# A Nanobody Against a DUF192 Domain-Containing Protein

The target was a DUF192 domain-containing protein from the bacterium Roseibium aggregatum; the chain shown may be only one domain of it. The binder was a nanobody, a single antibody domain that meets its target through three loops, CDR1, CDR2 and CDR3. Every structure and every ranking here was computed, and nothing was measured. To rank higher meant only that a design was predicted to bind better.

Target sequence: MAAGGEIPLPTEDLTIATEKGPQQFTVEVAATDEQKAKGLMFRERMALNQGMLFLFQAAGERYFWMKNTPLSLDIIFIDDRGSIISIAEGTTPYSETVIPSQGAAKYVLELLAGTSRRLGIKPGDQVQSSSIK

Starting nanobody: QVQLVESGGGLVQAGGSLRLSCGASGTDFSVRTMGWYRQASGKQRELVASIKGYSSENYADSVKGRFTISRDNAKNTVYLQMNSLKPEDTAVYYCKAFDFFGRIINIYWGQGTQVTVSS

Predicted starting complex, target first:
Amino acid sequence: MAAGGEIPLPTEDLTIATEKGPQQFTVEVAATDEQKAKGLMFRERMALNQGMLFLFQAAGERYFWMKNTPLSLDIIFIDDRGSIISIAEGTTPYSETVIPSQGAAKYVLELLAGTSRRLGIKPGDQVQSSSIK
Amino acid sequence: QVQLVESGGGLVQAGGSLRLSCGASGTDFSVRTMGWYRQASGKQRELVASIKGYSSENYADSVKGRFTISRDNAKNTVYLQMNSLKPEDTAVYYCKAFDFFGRIINIYWGQGTQVTVSS
């Protein structure tokens, strides 16, 4: 039986400038269509300072859901200037309810549920990483 | 890129019938939910009928018993059979599709087809 052939996603440091100061994360980067489609599906654990950053080629309305996703997440939609548009807080695991970006997003950041409230992350906050230009 | 193309609209006398078609092109048909919406002049776009799978149909109250939605997945096509048409059914009819790809949902709209029902 072949060992798993999946290549781990690249990671990078990411900072969110909040009213409580800069908040730092280490994020996996989902750039290809297959990586984005999988996202955090079937992922049962994630550290409080970890997340996943989804890269789209252009800004546009985005629609996500929690299908096959055991972790409750904050889903953060980010425009092409790195500014947070909207946050879907505390999403329901496994839910097939459609979650819209409510604006033109070029990036989506997923963190563990409750992180946005705990750290004071809000719409309008600036997100910085090497992938967000 | 999925494109939705509506056809079958036109001018019809009250009491008549039309069949609208909406074909999906540009990719494999993986859409689970298709629907028809309409927008009369000066009004907001409203749901007319939707279908999930082959048997989960939903209709607006104003069209129940007169309109039937159906789909042919082999042809990537959804149909709206409109019977007993009334002047109030006059609108631009839009096809909508949800394309599901893992964590991401793509939503597509057709460009619309005009239905005009004269008295």

Both chains are numbered sequentially from their first residue, not by an antibody scheme.

## The site on the target

The modelled site combined a helical stretch (K36, A37, K38), strand residues (F54, F56, L73, I75, E110) and loops (G39 to M41, Y63 to K67, T69, V98). It was rich in aromatic and greasy side chains, with lysines and one acid, E110, among them. The starting nanobody met it through CDR3. Each trial altered one or two binder residues of the working design, the best-ranked version so far.

## CDR1, position 32

Trial 1 made the change R32→L. The binder's R32, in CDR1, had no steady contact with the target. The variant ranked higher and became the working design. L32 made no steady contact either, so the contacts do not explain the gain. One possibility is that exchanging a charged side chain for a neutral one helped indirectly.

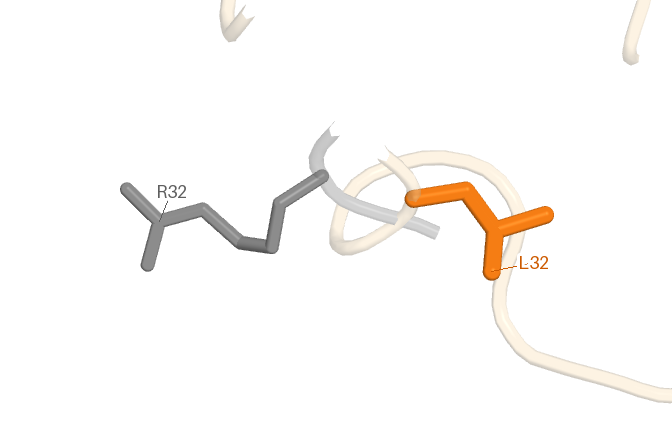
R32→L in CDR1, with the old side chain gray and the new one orange; no target residue, which would be blue, lies close enough to be drawn. Throughout, dashed lines are the polar contacts of just the one model drawn; the description keeps to bonds found in a majority of the models.

## CDR3, positions 101, 102 and 105

Trial 2 paired F101→L/I105→L. In the working design, F101 packed against the target's D33 and A37. I105 shared backbone hydrogen bonds with Y63 and packed on Y63, W65 and V98. The pair ranked lower, and the working design stayed as it was. L101 kept only a glancing contact with A37, while L105 held Y63 and V98 but lost W65. Reduced contact probably contributed, though the trial could not say which change mattered more.

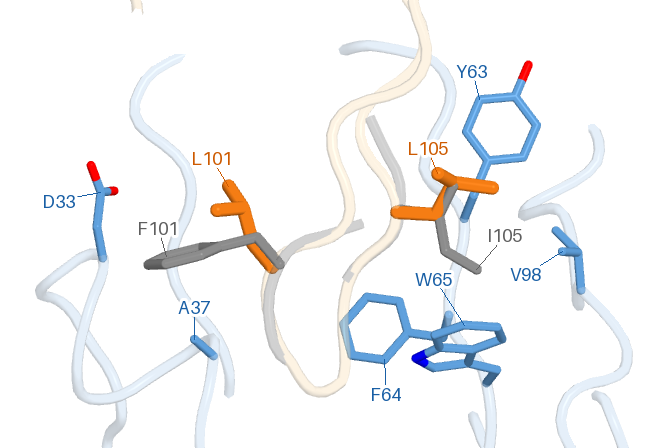
F101→L/I105→L beside the target's D33, A37, Y63, F64, W65 and V98.

Trial 3 tested G102→R/I105→W. G102 has no side chain, and its backbone hydrogen-bonded to W65; I105 had the contacts just described. This version ranked far lower and was not kept. The model gave no dependable placement for the altered loop, so no new contacts can be read. Both changes added a great deal of bulk, which the loop may not have been able to fit against the target, but their effects cannot be separated.

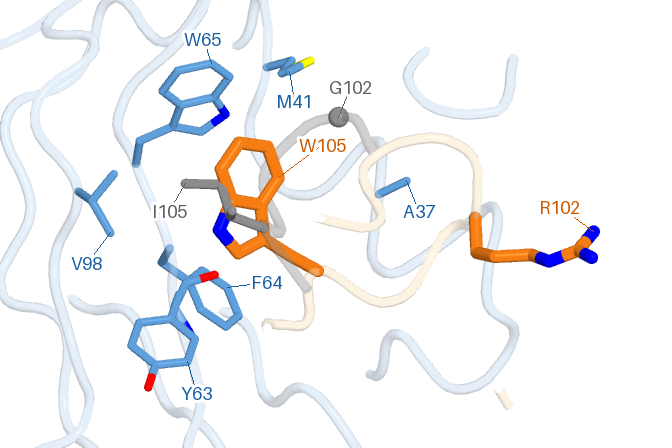
G102→R/I105→W laid onto the earlier pose, near the target's A37, M41, Y63, F64, W65 and V98.

## CDR3, positions 100 and 105

Trial 4 changed F100→D, replacing an aromatic residue that packed on W65 with a small acidic one. The result was about level with the working design, which was retained. D100 still packed on W65 and formed a salt bridge with K67. Nearby, the binder's F98 now packed on W65 and I105 on F64. The new charge pairing probably offset the loss of the larger aromatic surface.

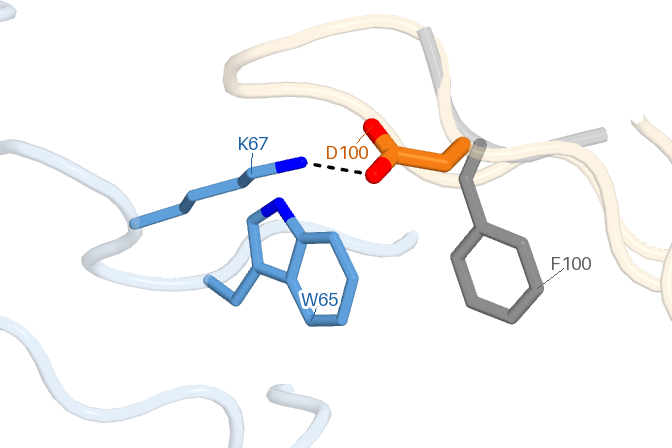
F100→D beside the target's W65 and K67.

Trial 5 joined that same change to a second, F100→D/I105→V. The residues being replaced were again F100, on W65, and I105, against Y63, W65 and V98. This pair ranked higher and became the working design. D100 bridged to K67 and packed on both K67 and W65. V105 kept its backbone bonds to Y63 and its packing on Y63 and W65; it gave up V98, which F98 now covered along with W65. Since F100→D alone had ranked level, valine seems to have tipped the balance, at least alongside D100. Valine is smaller than isoleucine but, like it, branches next to the backbone, which may have suited this spot.

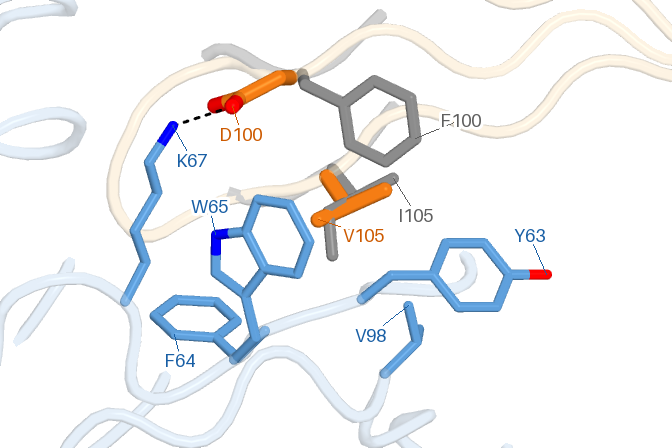
F100→D/I105→V beside the target's Y63, F64, W65, K67 and V98.

## CDR3, positions 101 and 102

Trial 6 changed F101→W, one aromatic for a larger one, where F101 touched D33 and A37. The variant ranked about the same, so the working design did not change. W101 kept D33 and lost A37. The extra size evidently bought no added contact, which may be why nothing moved.

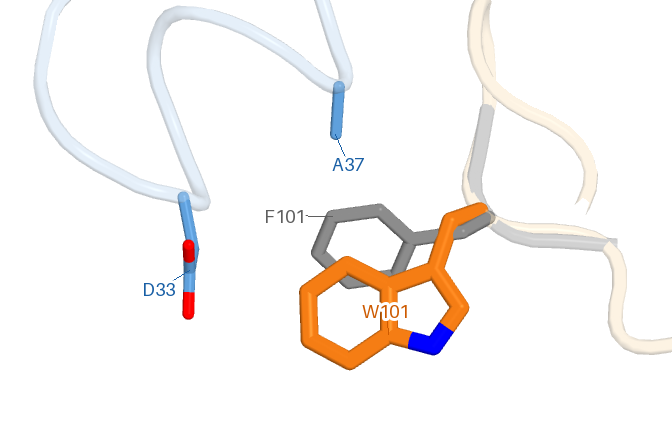
F101→W beside the target's D33 and A37.

Trial 7 combined F101→Q/G102→T. F101 still lay on D33 and A37, and the backbone of G102 still bonded to W65. The outcome was far lower, and the pair was set aside. The prediction no longer settled on a reliable pose. Glutamine replaced a greasy ring with a polar chain, and threonine put a side chain where glycine had none; either could have disturbed the loop, and the trial does not show which did.

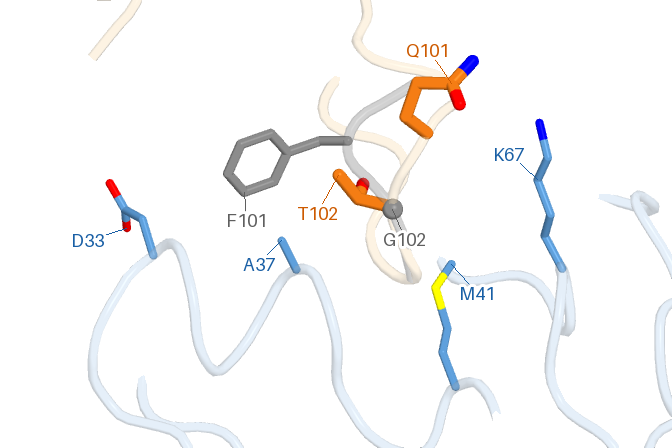
F101→Q/G102→T near the target's D33, A37, M41 and K67.

## CDR3, positions 100, 101 and 104

Trial 8 made the changes D100→G/F101→K. D100 packed on W65 and K67 and held the salt bridge to K67; F101 rested on D33 and A37. The double variant ranked lower and was not carried forward. G100 only grazed W65, and K101 only grazed A37. The neighboring R103 gained packing on T69 but lost it on A37. Glycine cannot form a salt bridge, so losing the pairing with K67 is a likely part of the cause, with the share due to K101 unresolved.

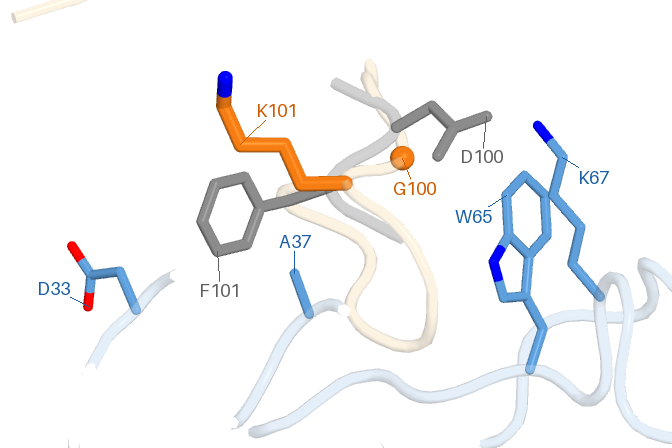
D100→G/F101→K beside the target's D33, A37, W65 and K67.

Trial 9 brought together D100→M/I104→E. D100 had its salt bridge to K67, and I104 packed on K36, F56 and F64. The result was a far lower rank, and the working design stood. No trustworthy pose emerged. One change removed a negative charge facing a lysine, and the other placed one beside two phenylalanines. Both look unfavorable on polarity, but the trial tested them only together.

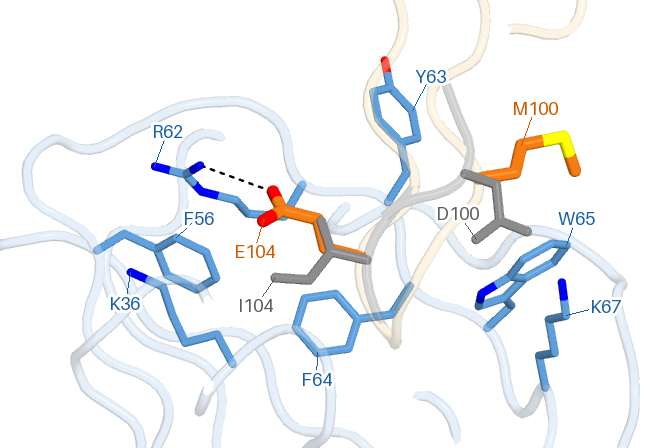
D100→M/I104→E near the target's K36, F56, R62, Y63, F64, W65 and K67.

## CDR1, position 33

Trial 10 changed T33→D, again in CDR1, where T33 had no steady contact with the target. The rank was about the same, and the working design was kept. D33 of the binder, not to be confused with the target's D33, also made no steady contact. With nothing touched before or after, little effect would be expected.

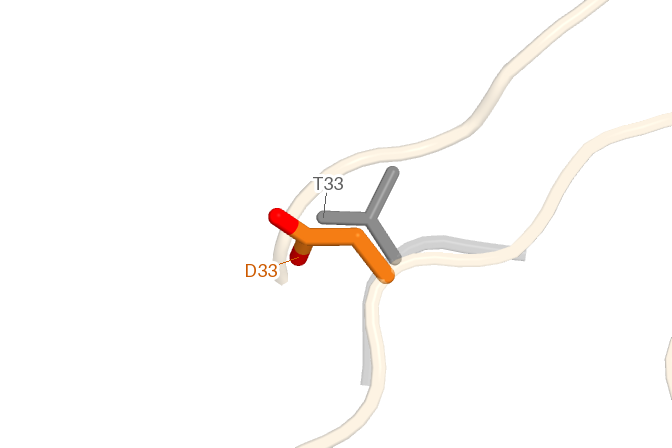
T33→D in CDR1; no target residue is close enough to be drawn.

## CDR3, positions 100 and 103

Trial 11 introduced D100→I/R103→L. D100 again paired with K67. R103 was the most connected residue in the loop: its backbone bonded with the backbones of A37 and W65, while its side chain packed on A37 and M41, hydrogen-bonded to T69 and to the backbone of W65, and formed a salt bridge with E110. The pair ranked far lower and was dropped. The loop lost its confident placement. Two charged residues had become greasy ones, so neither salt bridge could form, which is a plausible cause.

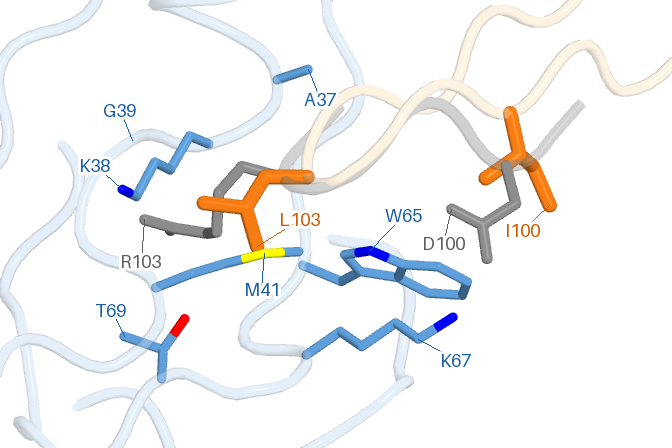
D100→I/R103→L near the target's A37, K38, G39, M41, W65, K67 and T69.

Trial 12 kept the first of those changes and varied the second, D100→I/R103→M. The residues replaced had the same contacts as in trial 11. Once more the rank fell far below the working design, which remained in place, and once more the pose could not be trusted. Methionine is long and flexible, yet it carries no charge, so it could not replace arginine's pairing with E110. The shared D100→I still prevents blaming position 103 alone.

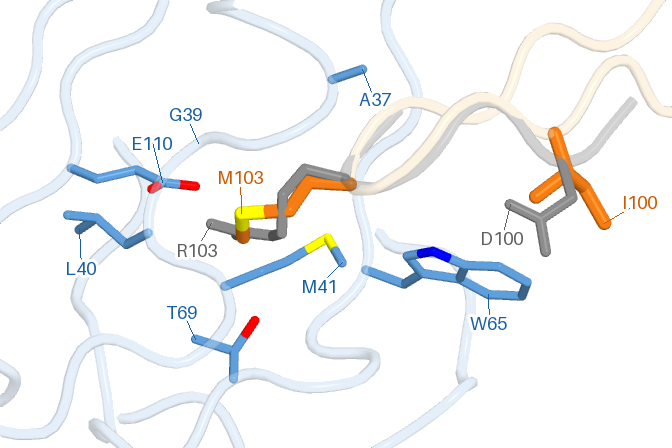
D100→I/R103→M near the target's A37, G39, L40, M41, W65, T69 and E110.

Trial 13 changed position 103 by itself, R103→E, reversing the charge of that well-connected arginine. It ranked lower, and the working design was unchanged. E103 kept the backbone bonds with A37 and W65, and its side chain bonded to the backbone of L40 and packed on F64. It also sat close to E110, an acid near an acid. Repulsion in place of a salt bridge is the probable reason.

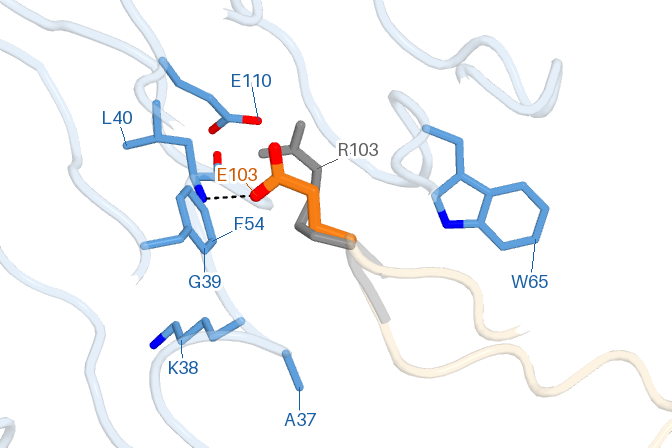
R103→E beside the target's A37, K38, G39, L40, F54, W65 and E110.

## CDR3, positions 99 and 101

Trial 14 combined D99→L/F101→L. D99 had no steady contact with the target, and F101 packed on D33 and A37. This version ranked higher and became the working design. L99 made no steady contact, and L101 only skimmed A37, so the contacts do not account for the gain. It did show that F101's packing could be given up, at least alongside L99.

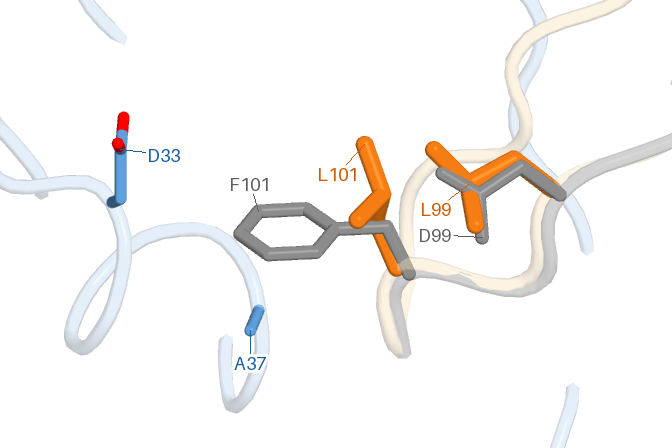
D99→L/F101→L beside the target's D33 and A37.

## CDR2, position 57

Trial 15 changed E57→T in CDR2, where E57 had no steady contact with the target. It ranked about level, and the working design stayed. T57 made no steady contact either, which fits the absence of any clear effect.

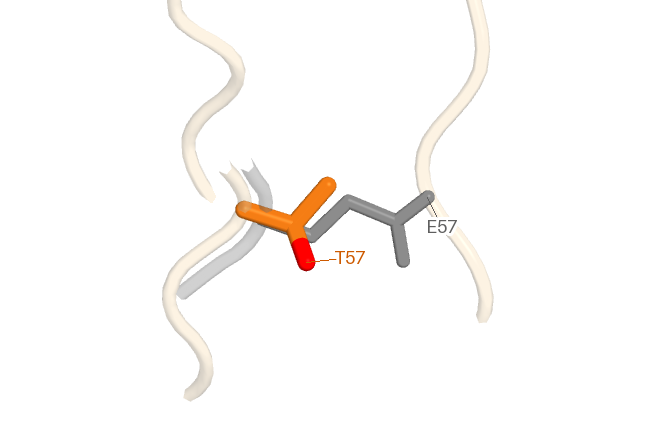
E57→T in CDR2; no target residue is close enough to be drawn.

## The resulting complex

The best design overall was therefore the one from trial 14, carrying R32→L, D99→L, F100→D, F101→L and I105→V. It ranked far higher than the start, with a predicted interface of moderate confidence.

Best design: QVQLVESGGGLVQAGGSLRLSCGASGTDFSVLTMGWYRQASGKQRELVASIKGYSSENYADSVKGRFTISRDNAKNTVYLQMNSLKPEDTAVYYCKAFLDLGRIVNIYWGQGTQVTVSS

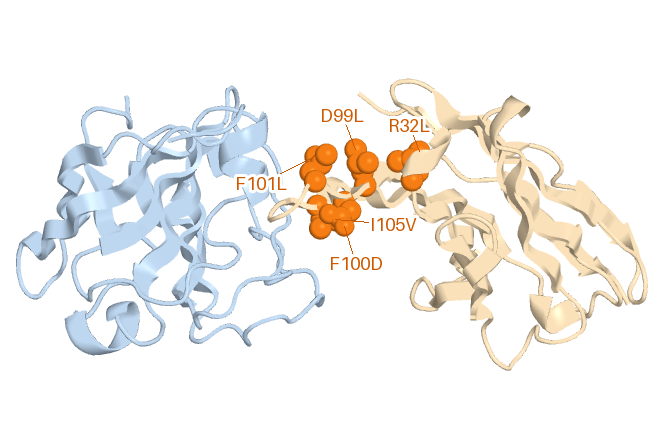
The whole complex, target pale blue and binder pale orange, with the side chains that differ from the start as orange spheres.

## What this target wants from a binder

The predictions favored a CDR3 that combined greasy contacts with two well-placed charges. Position 103 gave the clearest lesson: arginine, paired with E110, was favored, and glutamate alone ranked lower. Position 100 suited an acid facing K67; phenylalanine ranked level there, while glycine, methionine and isoleucine appeared only in lower-ranked pairs.

Position 105 favored a compact, branched side chain against Y63 and W65, valine above all, with leucine and tryptophan found only in pairs that fell. Glycine at 102 was best left alone, since both replacements came in pairs that ranked far lower. At 104, a greasy residue against F56 and F64 was favored over glutamate, though on one paired trial. Position 101 accepted phenylalanine or tryptophan, and leucine beside L99; its polar replacements came only in losing pairs.

F98, on W65 and V98, and I107, on Y63, also belonged to the modelled interface but were never varied. Outside it, changes at 33 and 57 made little difference, while R32→L helped for reasons the contacts do not show.